Edits to a minibinder against a YncE family protein

An aspartate, set on a strand among hydrophobic neighbours, stood out at this site on the YncE family protein from Actinokineospora globicatena. The starting binder was a 75-residue helical protein. All structures here were computed, and every verdict on binding came from a prediction rather than a measurement.

Target sequence: MGRGKRTVAAVVAVPAAWSGLAAPAAHATGTALPLTDFGDLVVDQANRRLFVTGGSANNTVVVTDFSGRVVKTLPGQYGATGLVLSADGRSLYVALASGDAISVIGTERLVETARHATGPQTCPTHLTRTGTAVWFDYGCDDVWNGRVGKLDTATTPPAVALDQ

Starting binder: GNMTLLDVLENILKDIDEILSEPEISPHSIDIADKKEEAEKVIKENFDADEDLEEILEKLREKFDKLEEKIEKYQ

Predicted structure:
């Protein structure tokens, strides 16, 4: 068996779709996020980031800069929908409608730091916050149902209470 | 297809319209709308506006003004 043939690469071909000429025009408001639907959007002004979720058809939290460029996509966020920042802005709470939990993401390092079960078939969705209390709508209903739960972050460990 | 930031803002418009349709707007819905209004302000102040972004931001402002008016009527 002889030596393999050397192929001379006489010309470097760059497909037009990968050309750097497209990048400056795509400042992100028109650039696709890796989400097929919309869940929620919150802003972290201290770290100059946007957090975006895609609802029950998506399982990530998408993180962009203030140009809308994706800087990270956090996996394992099943059915991530509602978002809210902690009072100090150092934690992001994520309602996992398909994971029956509220996850906690550190906003500086963009890593999950905790996950709090809300109970089976709770399907938490909208999140709000007052002080150290994170309030969540829950129930796998197709309409607004008025059921609210609480994640109390003032306790150690944080406590989940339904039927609020 | 996949969502753009403009699509995200269009969906926020739809969410505010849904809140506006409540017979009596709940405190929970008001808090949700306030989070979205903060996001609108930051986007307006920090993103390089093009015509499409400016148009959506104007629609959002109109909806937030309408929401505030409705809340005053029921408060």
């Amino acid at each position: 068996m002889g030596r393999g043939k050397r192929t001379v690469a006489a010309v470097v071909a760059v497909p037009a779709a990968w050309s750097g000429l497209a990048a400056p025009a795509a400042h992100a408001t028109g650039t696709a996020l890796p989400l097929t639907d919309f869940g929620d959007l919150v802003v972290d002004q201290a770290n100059r980031r946007l957090f975006v979720t895609g609802g029950s058809a998506n399982n990530t939290v998408v993180v962009t800069d203030f140009s809308g460029r994706v800087v990270k996509t956090l996996p394992g966020q099943y059915g991530a929908t509602g978002l809210v920042l902690s009072a100090d802005g150092r934690s992001l709470y994520v309602a996992l409608a398909s994971g029956d939990a509220i996850s906690v993401i550190g906003t500086e390092r963009l890593v999950e730091t905790a996950r709090h079960a809300t109970g089976p078939q709770t399907c938490p969705t909208h999140l709000t916050r007052t002080g150290t209390a994170v309030w969540f709508d829950y129930g796998c209903d197709d309409v607004w149902n008025g059921r609210v739960g609480k994640l109390d972050t003032a306790t150690t460990p944080p406590a989940v209470a339904l039927d609020q | 297809g996949n969502m753009t930031l403009l699509d995200v803002l269009e969906n926020i418009l739809k969410d505010i319209d849904e809140i506006l349709s409540e017979p009596e707007i709940s405190p929970h819905s008001i808090d949700i709308a306030d989070k979205k209004e903060e996001a609108e302000k930051v986007i307006k102040e920090n993103f390089d506006a093009d015509e499409d972004l400016e148009e959506i931001l104007e629609k959002l402002r109109e909806k937030f003004d309408k929401l505030e008016e409705k809340i005053e009527k029921y408060q």

That aspartate was the target's Asp40, flanked by Phe38 and Leu41. Each design was made from, and compared with, the best one so far, called the parent.

The first design made T4F in the binder's opening loop, where Thr4 lay against the target's Gly30 and Thr31. Think of T4F as a large downgrade to predicted binding. The ring kept Gly30 and traded Thr31 for Ala32, while binder Ile12 lost target Leu41. A bulky group may have fitted poorly so close to the target's backbone.

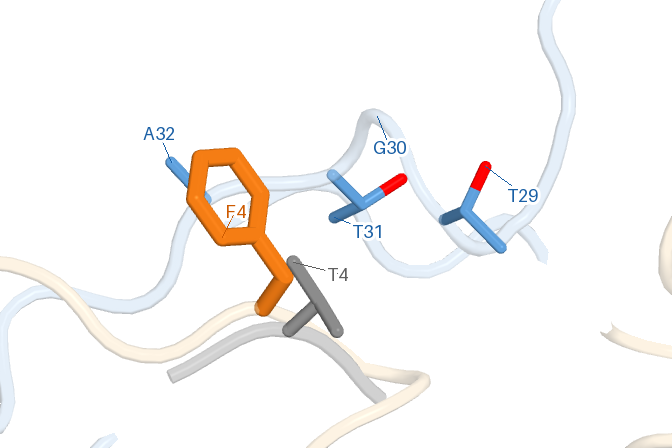
T4F beside the target's Gly30, Thr31 and Ala32, with the old side chain gray, the new one orange and target residues blue. Only one of the repeated predictions is pictured each time, with dashes for its possible hydrogen bonds; a bond that most other predictions lack is treated as absent in the text.

The next design paired I43R in the second helix with L53F in the third, where the old residues grazed the target's Leu41 and Thr29, respectively. Owing to these edits, the modelled complex weakened sharply. The binder could not be placed reliably. A charge beside Leu41 or a larger ring beside Thr29 could have been responsible.

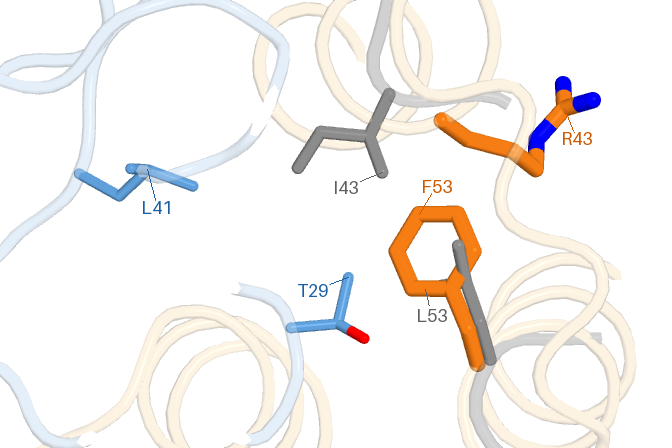
I43R and L53F, laid onto the parent's pose, near the target's Leu41 and Thr29.

L5K changed a first-helix leucine that rested on the target's Thr29 and shared a backbone hydrogen bond with it. With L5K, the binder was predicted to rank far below the parent. No dependable pose emerged, which suggested that this spot suited a nonpolar side chain better than a charged one.

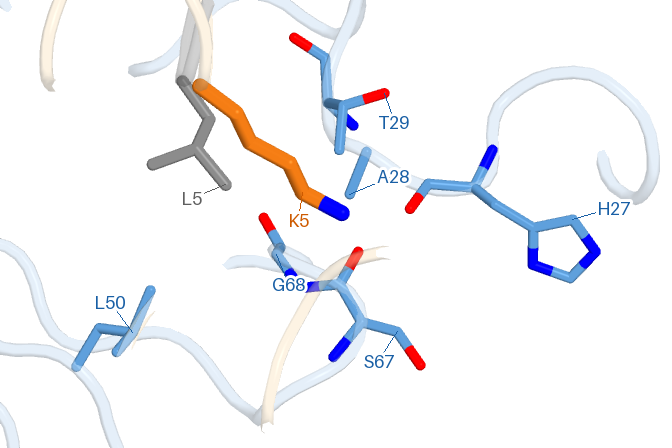
L5K, laid onto the parent's pose, near the target's Ala28, Thr29 and Leu50.

V42L lengthened a second-helix residue that met the target's Val43, Gln45 and Phe66. Think of V42L as an upgrade to predicted binding. Leucine kept Val43 and Gln45 but left Phe66. Binder Ile43 settled against target Leu41 and Val43, and binder Val8 reached target Val52, although binder Ile12 and His28 lost contacts. Better seating of the hydrophobic face was the likely gain, and this design became the parent.

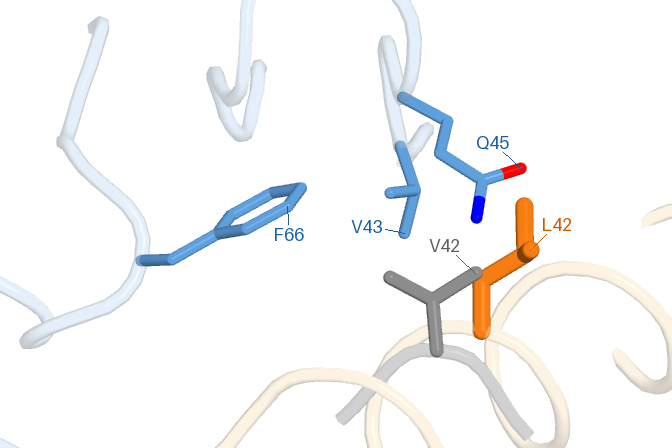
V42L with the target's Val43, Gln45 and Phe66.

E22Q removed the charge from a binder loop residue that skimmed the target's Trp144 and Asn145. After E22Q, the modelled complex held about as well as before. Glutamine made the same faint contacts, so the charge probably mattered little. The edit was not kept.

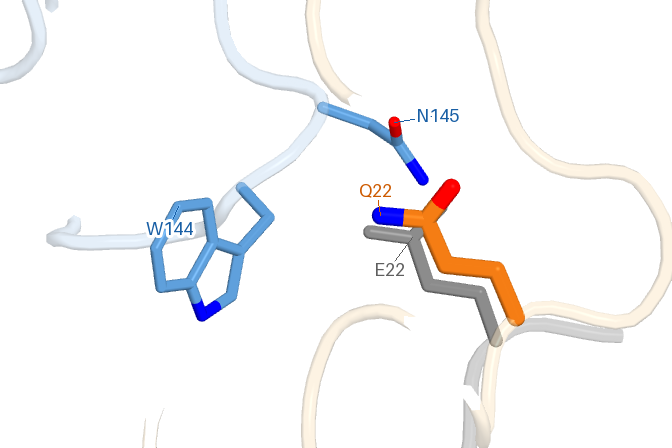
E22Q near the target's Trp144 and Asn145.

L5K was then combined with I19V, both in the first helix. In this parent, Leu5 touched the target's Thr29 and Leu50, and Ile19 brushed its Trp144. With this pair, the binder's expected rank fell far below the parent's. The pose was again uncertain. L5K had done the same alone, so little could be learned about I19V.

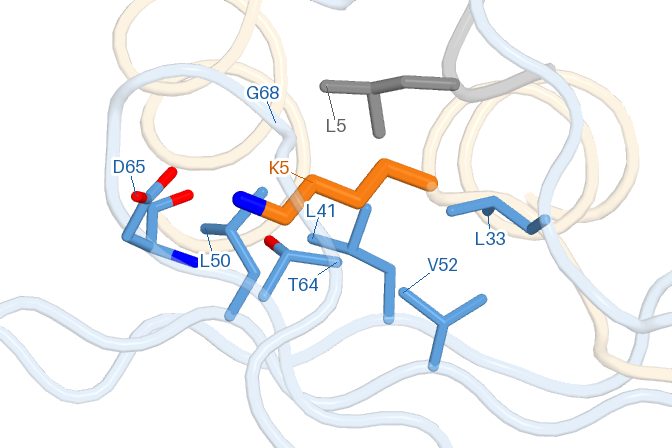
L5K, laid onto the parent's pose, near the target's Leu33, Leu50 and Val52.

E22K and D48E changed two binder loops. Glu22 lay at the edge of the target's Trp144 and Asn145, while Asp48 touched its His27 and made a backbone hydrogen bond there. Think of the pair as a large downgrade to predicted binding. Lys22 leaned on Asn145, Glu48 moved its backbone bond to target Ala26, and the binder's first residues lost bonds to target Leu33 and Thr29. That end may have loosened, but neither edit could be singled out.

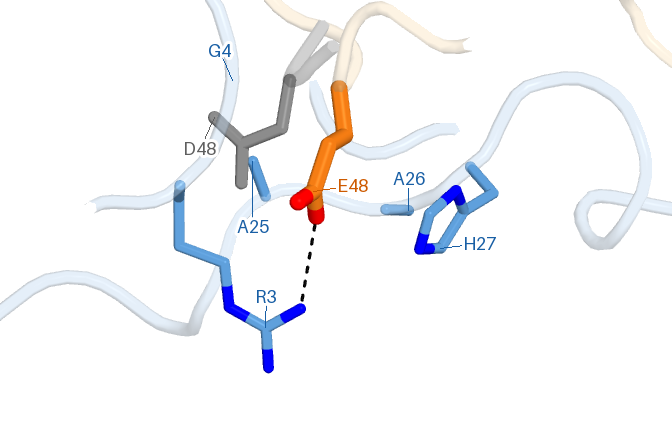
D48E near the target's Ala26 and His27, with the old binder laid onto the new pose.

D15A shortened a first-helix residue that lay against the target's Trp144. Owing to D15A, the computed complex became much weaker. Alanine found no lasting contact, the pose moved, and binder Leu5 and Leu6 lost their backbone bonds to target Thr29. The aspartate may have helped hold the whole helix in position.

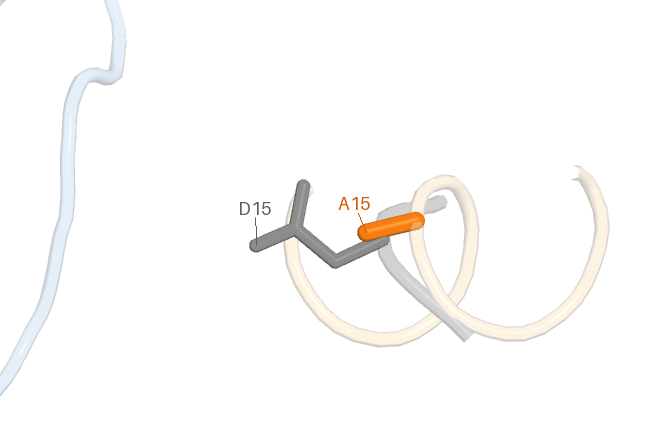
D15A, with the old binder laid onto the new pose and no target residue close enough to draw.

N11D came with E22G. Asn11, in the first helix, touched the target's Phe38, and Glu22 had only its light contact with target Trp144 and Asn145. With these edits, the binder likely ranked far below the parent in predicted binding. Asp11 kept Phe38 but sat near target Asp37, and Gly22 made no consistent contact. Repulsion between the aspartates was plausible, though a more flexible loop could also have contributed.

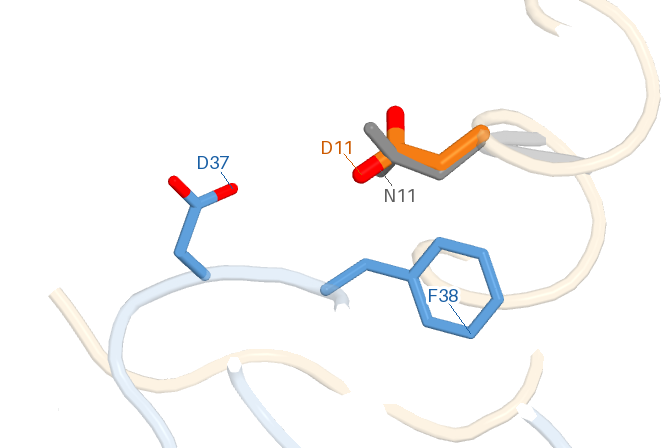
N11D beside the target's Asp37 and Phe38.

K35I replaced a second-helix lysine that formed a salt bridge with the target's Asp40, hydrogen-bonded to the backbone of its Leu83 and Leu127, and touched its Val84. Think of K35I as a downgrade to predicted binding. Isoleucine met only target Thr128, presumably because a short nonpolar side chain could neither reach nor satisfy that polar pocket.

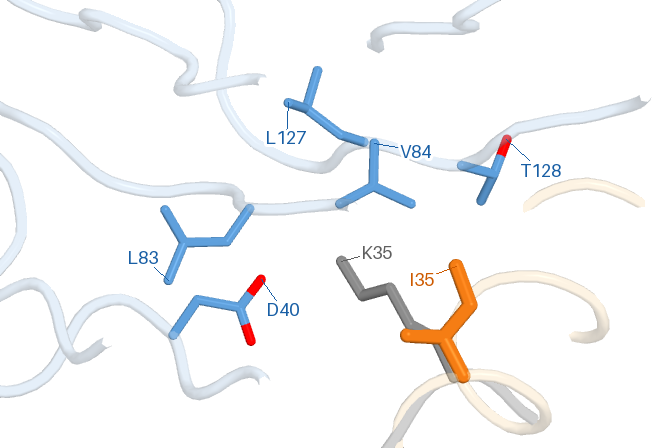
K35I with the target's Asp40, Leu83, Leu127 and Thr128.

N11G and K36Y were made together. Binder Asn11 rested on the target's Phe38, and Lys36, in the second helix, had its own salt bridge to target Asp40. Owing to the pair, the modelled complex strengthened. Gly11 only grazed Phe38, and Tyr36 lightly met Phe38, Asp40 and target His126. Binder His28 gained target Thr128 and Trp135, while backbone bonds from binder Asn2 and Leu5 were lost. These contacts did not clearly explain the gain, and neither edit was tested alone. Both were carried into the new parent.

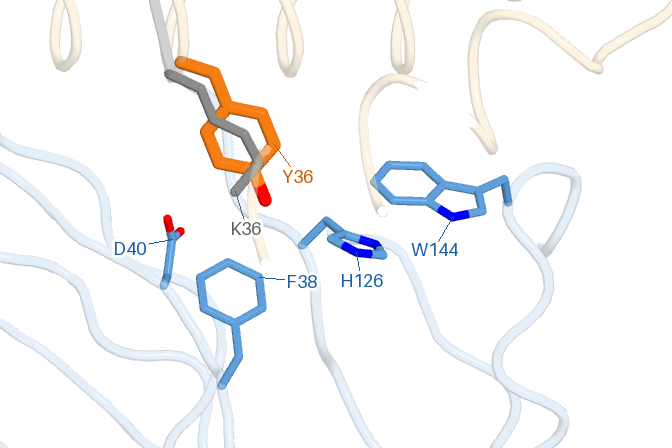
K36Y with the target's Phe38, Asp40 and His126.

K35R returned to the binder lysine held by the target's Asp40 and the backbone of Leu83 and Leu127. With K35R, the binder was predicted to rank alongside the parent. Arginine reproduced the salt bridge and hydrogen bonds, suggesting that either long, positive side chain could serve. Lysine was retained.

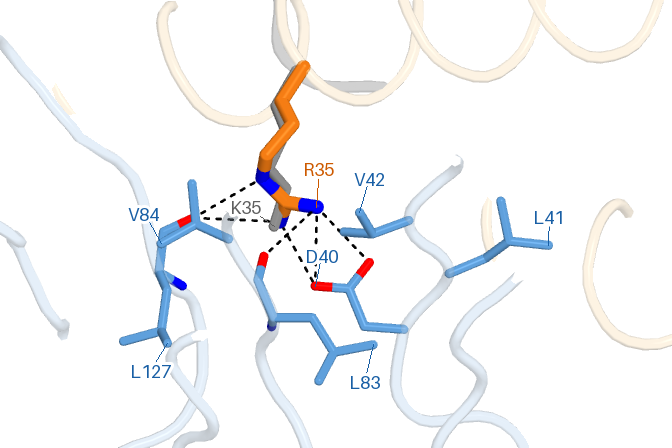
K35R with the target's Asp40, Leu83, Val84 and Leu127.

D31Q and K35W both lay in the second helix, where Asp31 touched the target's Thr128 and Lys35 filled the pocket by its Asp40. Think of these edits as a steep downgrade to predicted binding. Gln31 added a hydrogen bond to Thr128, but Trp35 lay against target Val84, Thr128 and Arg129 with none of the lysine's polar bonds. That loss was the likelier cause, given K35I, although D31Q was not isolated.

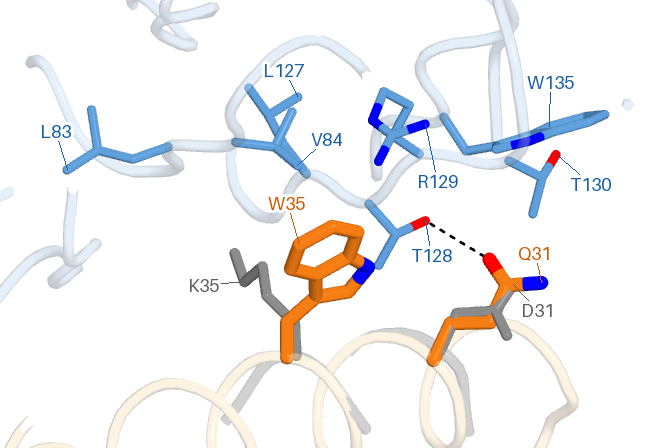
K35W and D31Q near the target's Val84, Thr128 and Arg129.

L6F enlarged a first-helix residue lying on the target's Thr29. Following L6F, the computed complex stayed about as strong as before. Phenylalanine kept that contact, and both it and binder Thr4 hydrogen-bonded to the Thr29 backbone. The ring reached no new partner, which may have been why it added nothing. The parent stayed.

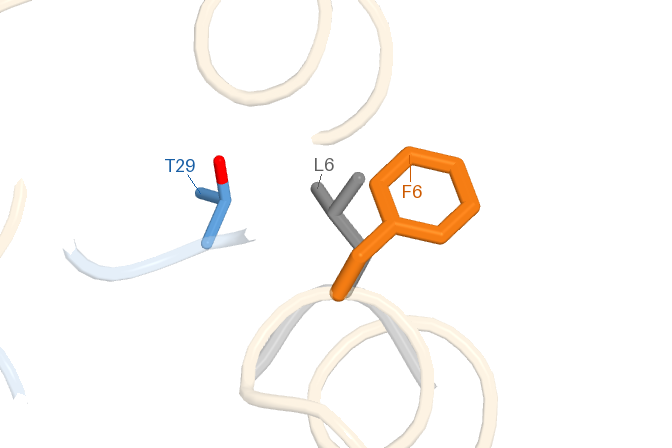
L6F beside the target's Thr29.

L5F was paired with H28F. Binder Leu5 touched the target's Ala28 and Thr29. Binder His28, in the second helix, met target Thr128, Trp135, Phe136 and Val148 and hydrogen-bonded to Asp137. With both edits, the binder's expected rank was level with the parent's. Phe5 reached target Leu33, Leu50 and Val52, while Phe28 spread to target His126 and Leu127 but gave up the hydrogen bond. Binder Val8 and Asp15 also lost contacts, so gains and losses may have cancelled. Neither edit was kept.

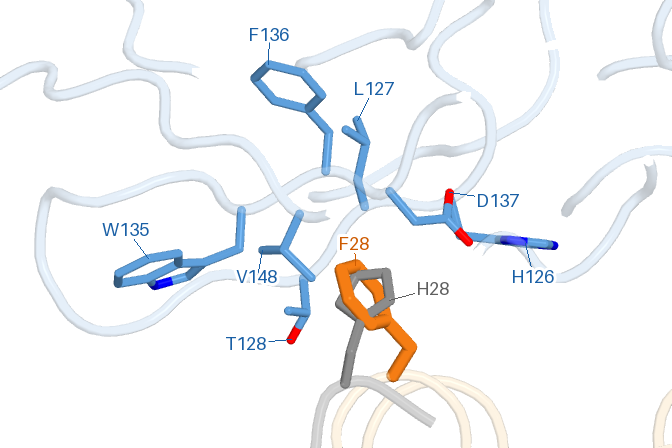
H28F among the target's Thr128, Trp135, Phe136, Asp137 and Val148.

I12K put a charge in the first helix, where isoleucine rested on the target's Phe38. Think of I12K as a large downgrade to predicted binding. Lysine kept Phe38 and formed a salt bridge with target Asp40, but the pose shifted and binder His28 lost target Trp135, Phe136 and Val148. The new bridge apparently did not repay that disturbance.

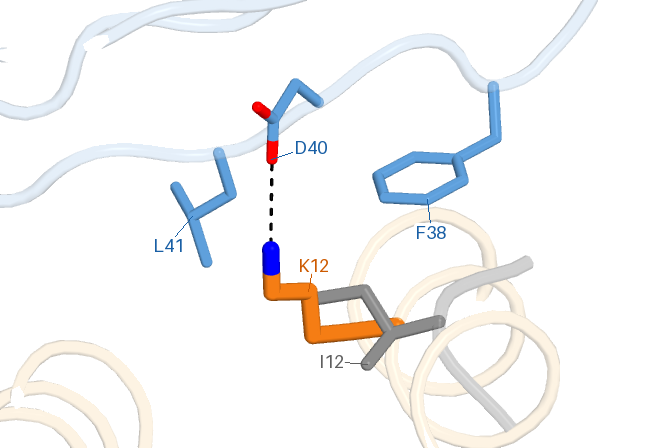
I12K with the target's Phe38, Asp40 and Leu41.

The best design overall carried V42L, N11G and K36Y. It was predicted to bind far better than the start, with a confidently modelled interface.

Final binder: GNMTLLDVLEGILKDIDEILSEPEISPHSIDIADKYEEAEKLIKENFDADEDLEEILEKLREKFDKLEEKIEKYQ

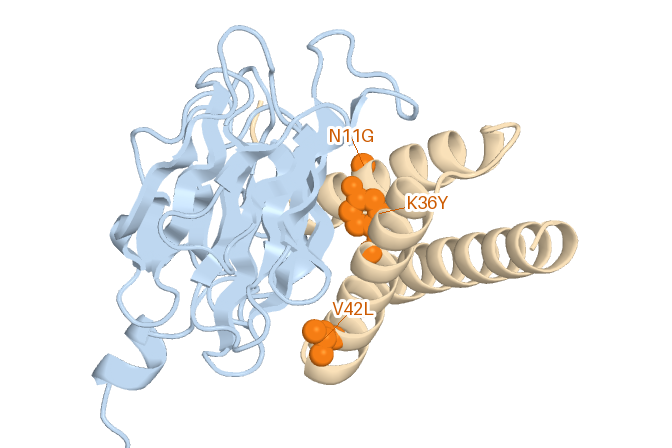
The final complex, with the target pale blue, the binder pale orange and the side chains that differ from the start shown as orange spheres.

For this target, the predictions favored lysine or arginine at binder position 35, reaching the target's Asp40 and the backbone of Leu83 and Leu127. The other salt bridges to Asp40 looked less useful: the one from binder position 36 was dispensable when Tyr36 came with Gly11, and one from position 12 accompanied a much poorer result.

Around that pocket, the predictions favored nonpolar binder side chains: leucine at 42 against target Val43, isoleucine at 12 against target Phe38, and leucine at 5 by target Ala28 and Thr29. They also favored keeping binder Asp15 against target Trp144. Binder His28 held the patch around target Trp135 and Asp137, and phenylalanine was tolerated there and at 5 when the two came together. The binder edits to avoid were a bulky ring at 4, lysine at 5 or 12, alanine at 15 and a nonpolar residue at 35. Less certainly, the predictions also argued against an acid at 11, beside target Asp37, and arginine at 43, beside target Leu41.